The binder, an antibody Fv, covers a surface of a Thiomicrorhabdus TusA family sulfurtransferase made of a largely hydrophobic strand, the basic loop after it, neighbouring loops and a lysine-bearing helix. All structures and binding effects here are model predictions, not experimental findings.

Target: MKSFDAFVSYVKSVIMLIKLDTKRLACPMPIIKLKKCLAQNSKQEVQILMELTDAGGLKDIPAFCQQQGLLYELVQQSPIIEFKIWRQALPKS

Starting design: VH: EVKLLESGGGLVQPGGSQKLSCAASGFNFKNYYMSWVRQAPGKGLEWIGEINNDGKYINYTPSLKDKFIISRDNAKNTLYLQMSKVRSEDTALYYCAREPNSSFNYWGQGTTLTVSS VL: DIVMTQAAFSNPVTLGTSASISCRSSKSKSDIIVIPNNYWYLQKPGQSPQLLIYQDDERASGVPDRFSSSGSGTDFTLRISRVEAEDVGVYYCAQIYDDVITFGGGTKLEIK

Computed backbone of the complex, before any changes:
Amino acid sequence: MKSFDAFVSYVKSVIMLIKLDTKRLACPMPIIKLKKCLAQNSKQEVQILMELTDAGGLKDIPAFCQQQGLLYELVQQSPIIEFKIWRQALPKS
Amino acid sequence: EVKLLESGGGLVQPGGSQKLSCAASGFNFKNYYMSWVRQAPGKGLEWIGEINNDGKYINYTPSLKDKFIISRDNAKNTLYLQMSKVRSEDTALYYCAREPNSSFNYWGQGTTLTVSS
Amino acid sequence: DIVMTQAAFSNPVTLGTSASISCRSSKSKSDIIVIPNNYWYLQKPGQSPQLLIYQDDERASGVPDRFSSSGSGTDFTLRISRVEAEDVGVYYCAQIYDDVITFGGGTKLEIK
Repeated sequence: MKSFDAFVSYVKSVIMLIKLDTKRLACPMPIIKLKKCLAQNSKQEVQILMELTDAGGLKDIPAFCQQQGLLYELVQQSPIIEFKIWRQALPKS
Repeated sequence: EVKLLESGGGLVQPGGSQKLSCAASGFNFKNYYMSWVRQAPGKGLEWIGEINNDGKYINYTPSLKDKFIISRDNAKNTLYLQMSKVRSEDTALYYCAREPNSSFNYWGQGTTLTVSS
Repeated sequence: DIVMTQAAFSNPVTLGTSASISCRSSKSKSDIIVIPNNYWYLQKPGQSPQLLIYQDDERASGVPDRFSSSGSGTDFTLRISRVEAEDVGVYYCAQIYDDVITFGGGTKLEIK
């Protein structure tokens, strides 16, 4: 698994990087933790590497991101589900 | 109804090897992360490591990585802990635990490993 | 590795009053913000540990609402209101950080 280290090398100087571990958690906890993380960092440019094991997250995370206008990328599904999540360039007031 | 039963403890000579087992029942074993935790006499809890549902993702306490091998057999509903080159500091009560999938966490009663001199 | 620090003993408490147990984790030296997950366990005399609090402030199933946790990151506290005789035991904090679970040394709760 090399996605996290490569991601770090690219962005550490300009964007706040957050590793959000929601492995072992069932619905709805991964979404709750993501919401909390975003709210706590609402005024900062962030990129979130989110880890999950609940298979429902494969649908729930994209749906949440689409609803909220967030960008996302499914990095991998196995052995651990990983998403990269960030905000669009336009700031929210 | 959820039961975890550790076995395979007992007296082992220094430098020896041992394999502990944890028999699981009362839940769909293959759907859960499992972990091993030990507790030396009169001491606190020490996490050894964990293994995911299908056994492809295994994490250890870094200082213990070369001593222990965690595995599972989902067809037998059994978790394993293989240890090598045991020393007196490995004398402990060894627990298996089903990791929380939400608000639930279950532990076995433990099996005692005693490393003789 | 991170280190989790707890006092070995709480001040003895009178039944029906409140107790607090504190835990502190060592700081990460990484440029990446890793959000830790904090847990509390109780080990009653002669028993296996049982989960009280997971994910910082969520009570495990069957745990009464007189147990709560506050704080986050490196400092967090378990609060027990209306302490009962059954609450006697050793309380362990734990933190999941970077796929490693670390327990504190345990705090023994005593009743006056």

Numbering is sequential along each chain. Binder residues carry VH or VL, and all others are the target's. Each step makes swaps in the template, the best design so far.

Step 1. In complex with the target, the VL I33K, VL D99W variant has lower predicted affinity. In the template, VL I33 lies against M16 and I18, and VL D99 forms a salt bridge with K23. The variant has no reliable pose, but lysine plausibly suits that hydrophobic patch poorly.

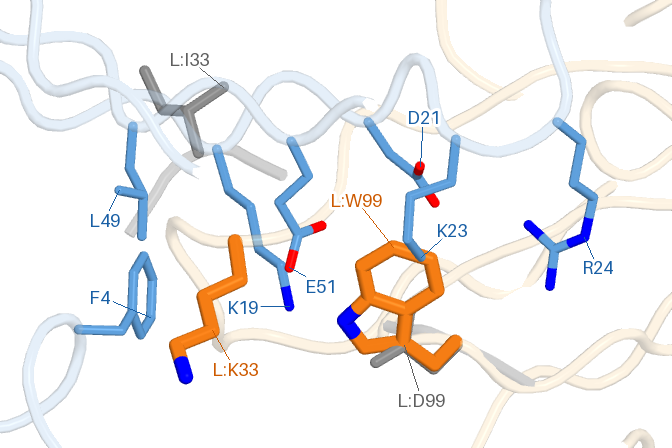
VL I33K and VL D99W overlaid on the template pose near K19, D21 and K23, with old side chains gray, new ones orange and target residues blue. These views use one predicted model apiece and draw its polar contacts as dashes; the text follows the consensus of the predictions, so the two can differ.

Step 2. Let's talk about VH Y33L with VL N37L. The pair is predicted to hurt binding. VH Y33 rests on R24 and T53, while VL N37 hydrogen-bonds to the D21 backbone. Leucine offers neither a flat ring nor a polar group, though the new contacts are uncertain.

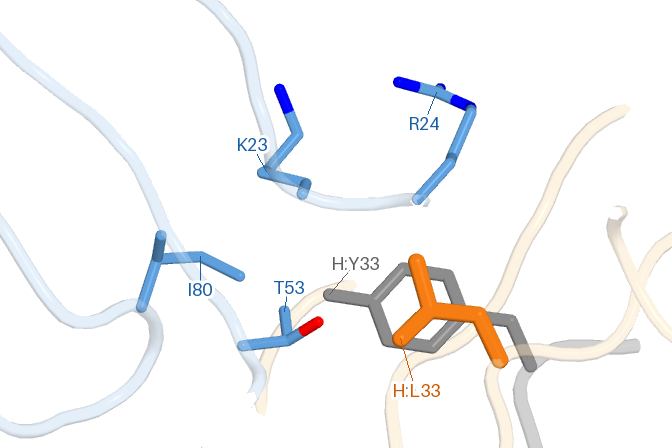
VH Y33L beside K23, R24, T53 and I80.

Step 3. If VH N52D and VL N37I are made, predicted binding is comparable. VH D52 grazes P79, where asparagine had no steady contact. VL I37 gives up the D21 hydrogen bond, and the salt bridge from VL D56 to K33 disappears. The contacts do not explain why these losses are tolerated. The template stays.

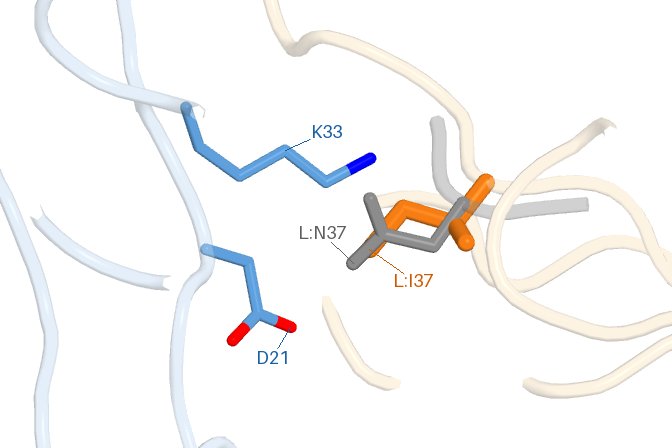
VL N37I beside D21 and K33.

Step 4. The prediction is that VH E99I with VH P100S weakens binding. VH E99 pairs with the charge of R24, which VH P100 only brushes. No dependable pose emerges; losing the salt bridge is a likely cost, and removing proline may also loosen the loop.

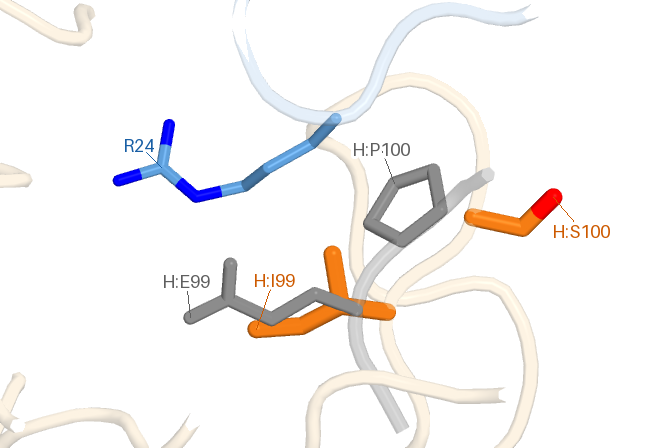
VH E99I and VH P100S beside R24.

Step 5. Modelled with the target, the VL I33N, VL I35V, VL E58D variant is seemingly a weaker binder. The two isoleucines cover M16, I18 and L20 while their backbones pair with the target strand; VL E58 hardly reaches M29. The variant's placement is unclear, but less hydrophobic cover could undermine that pairing.

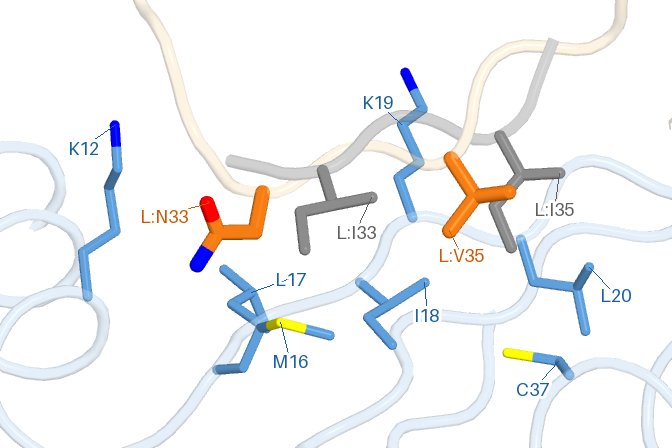
VL I33N and VL I35V along the strand from M16 to L20.

Step 6. For the bound complex, VL I32V with VL D99S is computed to enhance affinity. VL V32 keeps the L17 contact and adds K19. VL D99 bridges to K23 but sits near acidic D21 and E51; serine hydrogen-bonds to K23 instead, probably relieving repulsion. VH E99 also gains packing against R24. Either swap could be responsible, and both enter the template.

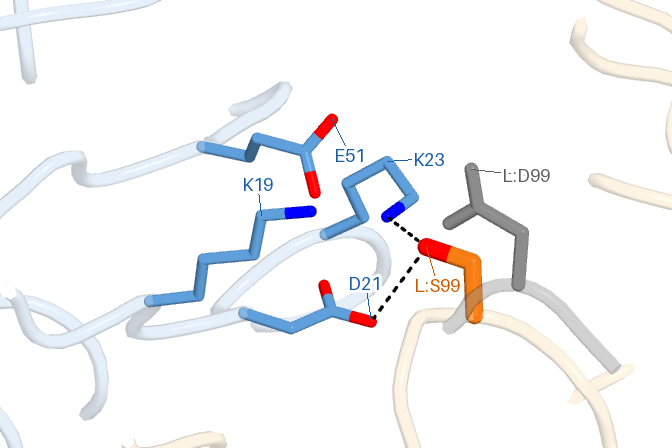
VL D99S among K19, D21, K23 and E51.

Step 7. Consider VH Y57G with VH N101K. In the model, they hurt binding badly. Glycine removes the ring lying against K23, P79 and I80, and lysine puts positive charge where VH N101 skirts R24. Both are plausible costs, with no trustworthy pose to confirm them.

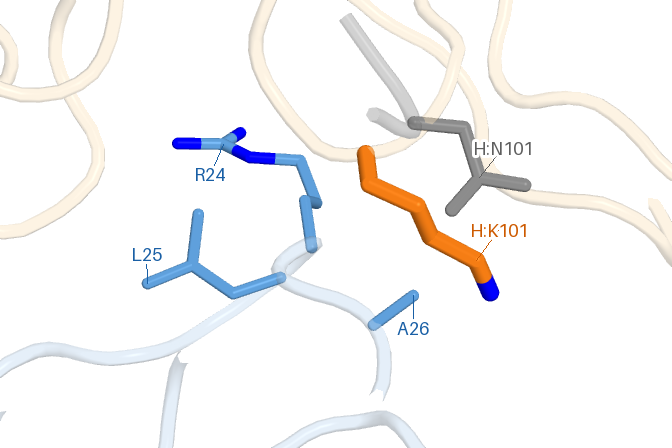
VH N101K beside R24, L25 and A26.

Step 8. If VL D56M and VL S99N are made, binding is expected to be much poorer. VL D56 only grazes K33 and K36, yet its charge may still attract them. Asparagine may also fail to reproduce the hydrogen bond from VL S99 to K23. The new contacts are unresolved.

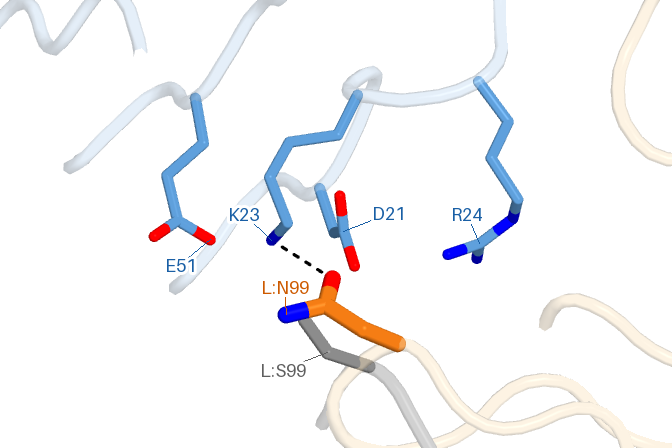
VL S99N near D21, K23, R24 and E51.

Step 9. The model suggests that VH Y57L with VL I33M greatly weakens binding. Both new side chains are hydrophobic, yet the complex finds no convincing arrangement. Shape may therefore matter: a ring against K23, P79 and I80, or a branched side chain against M16 and I18.

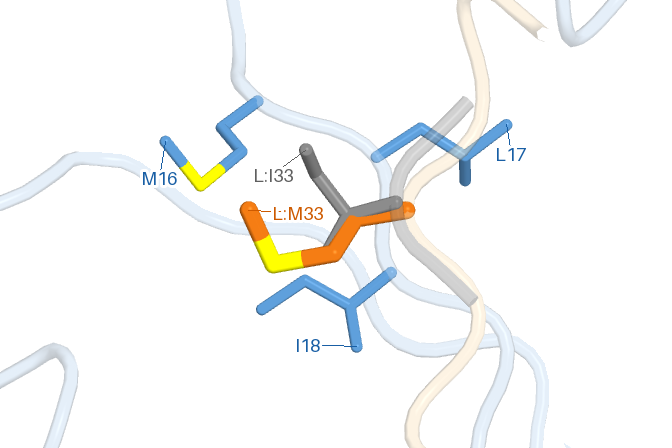
VL I33M beside M16, L17 and I18.

Step 10. The VH E99G, VL I35E variant, modelled in complex, appears a far weaker binder. It removes a salt bridge to R24 and places a charge where isoleucine meets I18 and L20. Burying a carboxylate there would be costly, although the pose is uncertain.

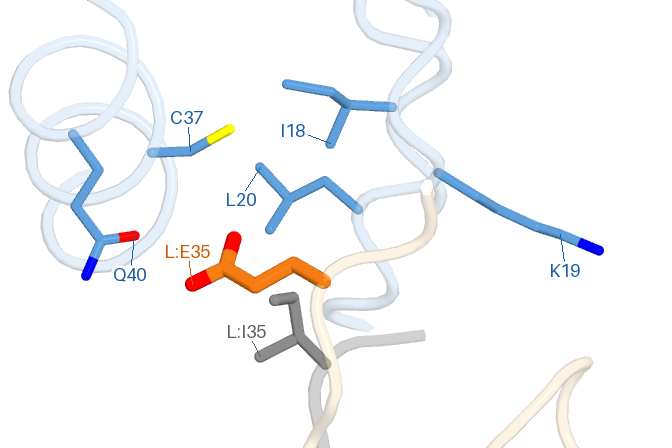
VL I35E near I18, K19, L20, C37 and Q40.

Step 11. Against this target, VH Y57T with VH P100L sharply reduces predicted affinity. Threonine probably cannot span K23, P79 and I80 as tyrosine does, and leucine may reshape the loop where proline lightly touches R24. The variant cannot be placed reliably.

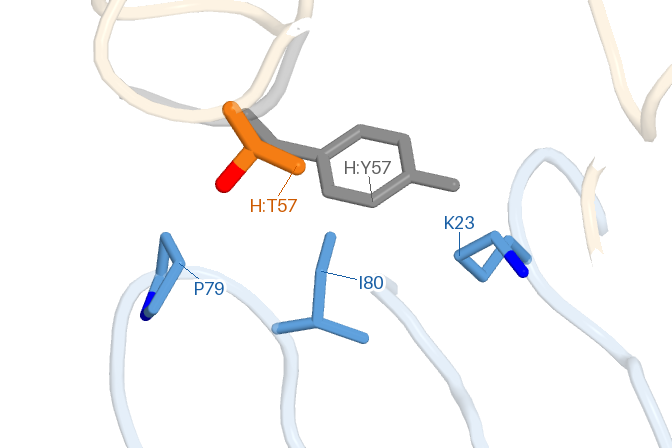
VH Y57T overlaid on the template pose beside K23, P79 and I80.

Step 12. Take VL D56Q, VL I96D and VL I101W together. They hurt modelled binding. An acid near K33 and K36 is lost, another appears near acidic D21, and a bulky ring fills a position with no steady target contact. Without a settled pose, the cause stays open.

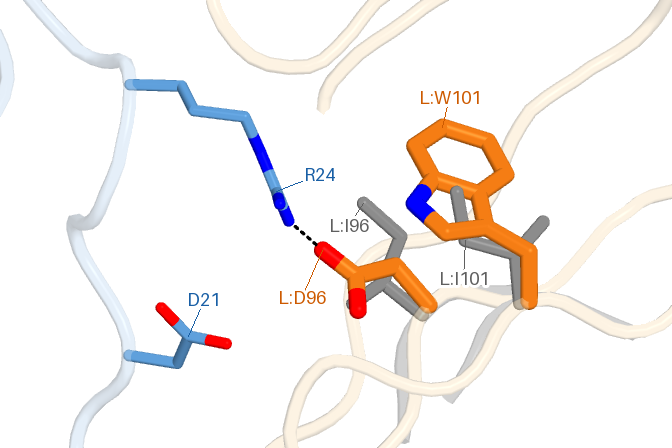
VL I96D and VL I101W near D21 and R24.

Step 13. With VH Y57W and VL S99R in place, predicted binding is far poorer. Arginine replaces a hydrogen-bond partner of K23 with a like charge, and tryptophan may be too large for the tyrosine's site against P79 and I80. No firm structure supports either inference.

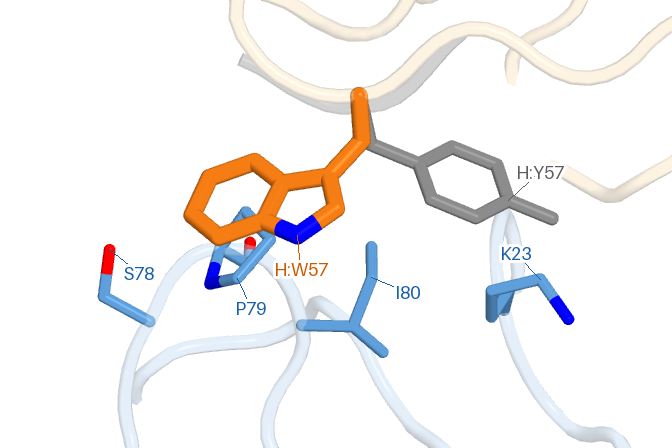
VH Y57W overlaid on the template pose near K23, S78, P79 and I80.

Step 14. The expectation is that VH E99D with VL S99Y weakens binding greatly. Aspartate keeps the charge but may fall short of R24, while tyrosine may crowd the spot where serine meets K23. The bound geometry is undetermined.

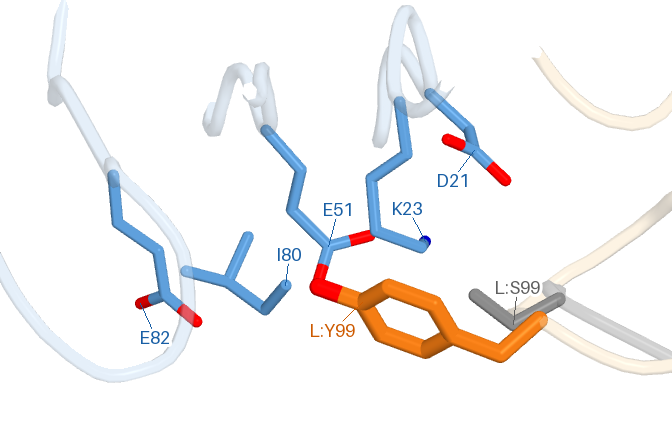
VL S99Y overlaid on the template pose near D21, K23, E51 and I80.

Step 15. Modelled on the target, the VH Y33F, VL N37D variant looks a stronger binder. Phenylalanine keeps the ring on R24 and T53 and adds K23. VL D37 trades hydrogen bonds to the D21 backbone and K33 for a salt bridge with K33, which seems to suit the basic helix. At R24, VL I96 gains packing as VH E99 loses it. The swaps' contributions cannot be separated, and both join the template.

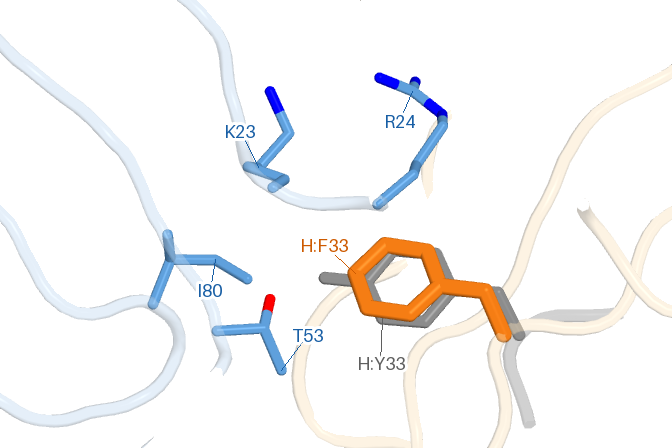
VH Y33F beside K23, R24, T53 and I80.

Step 16. In the complex, VH N101A, VL I35V and VL I101Y together enhance predicted affinity. VH A101 forms a backbone hydrogen bond with A26, which asparagine only skims. VL Y101 reaches R24, where isoleucine makes no steady contact. VL V35 loses I18 but keeps L20 and the backbone bond to K19. The new loop contacts may outweigh that loss, and all three swaps are kept.

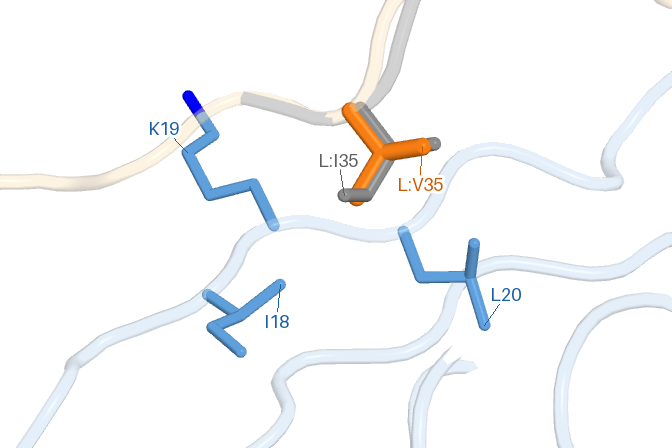
VL I35V beside I18, K19 and L20.

This template is the best overall, carrying VH Y33F, VH N101A, VL I32V, VL I35V, VL N37D, VL D99S and VL I101Y. It is predicted to bind far better than the start, with moderate confidence in the interface.

Final design: VH: EVKLLESGGGLVQPGGSQKLSCAASGFNFKNYFMSWVRQAPGKGLEWIGEINNDGKYINYTPSLKDKFIISRDNAKNTLYLQMSKVRSEDTALYYCAREPASSFNYWGQGTTLTVSS VL: DIVMTQAAFSNPVTLGTSASISCRSSKSKSDVIVVPDNYWYLQKPGQSPQLLIYQDDERASGVPDRFSSSGSGTDFTLRISRVEAEDVGVYYCAQIYDSVYTFGGGTKLEIK

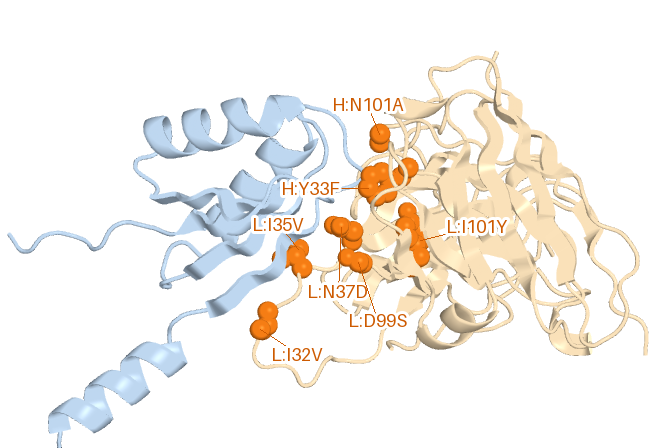
The final complex, target pale blue and binder pale orange, with side chains that differ from the start as orange spheres.

The predictions favor branched hydrophobic residues at VL 32 to 35, with backbone pairing to L17 and K19. Around R24 they favor the acids VH E50 and VH E99, the rings VH F33 and VL Y101, and nonpolar VL I96. VH Y57 covers K23 and I80, while small VH A101 meets the A26 backbone. The lysines K33, K36 and K19 pair with VL D37, VL D56 and VL D98 respectively, whereas K23, flanked by acids, appears to suit small, neutral VL S99.

The predictions argue against polar or charged side chains on the strand's hydrophobic patch, replacing VH Y57 or VH E99, and bulk or added positive charge beside K23. Because every step combines swaps, these preferences are inferences about each position.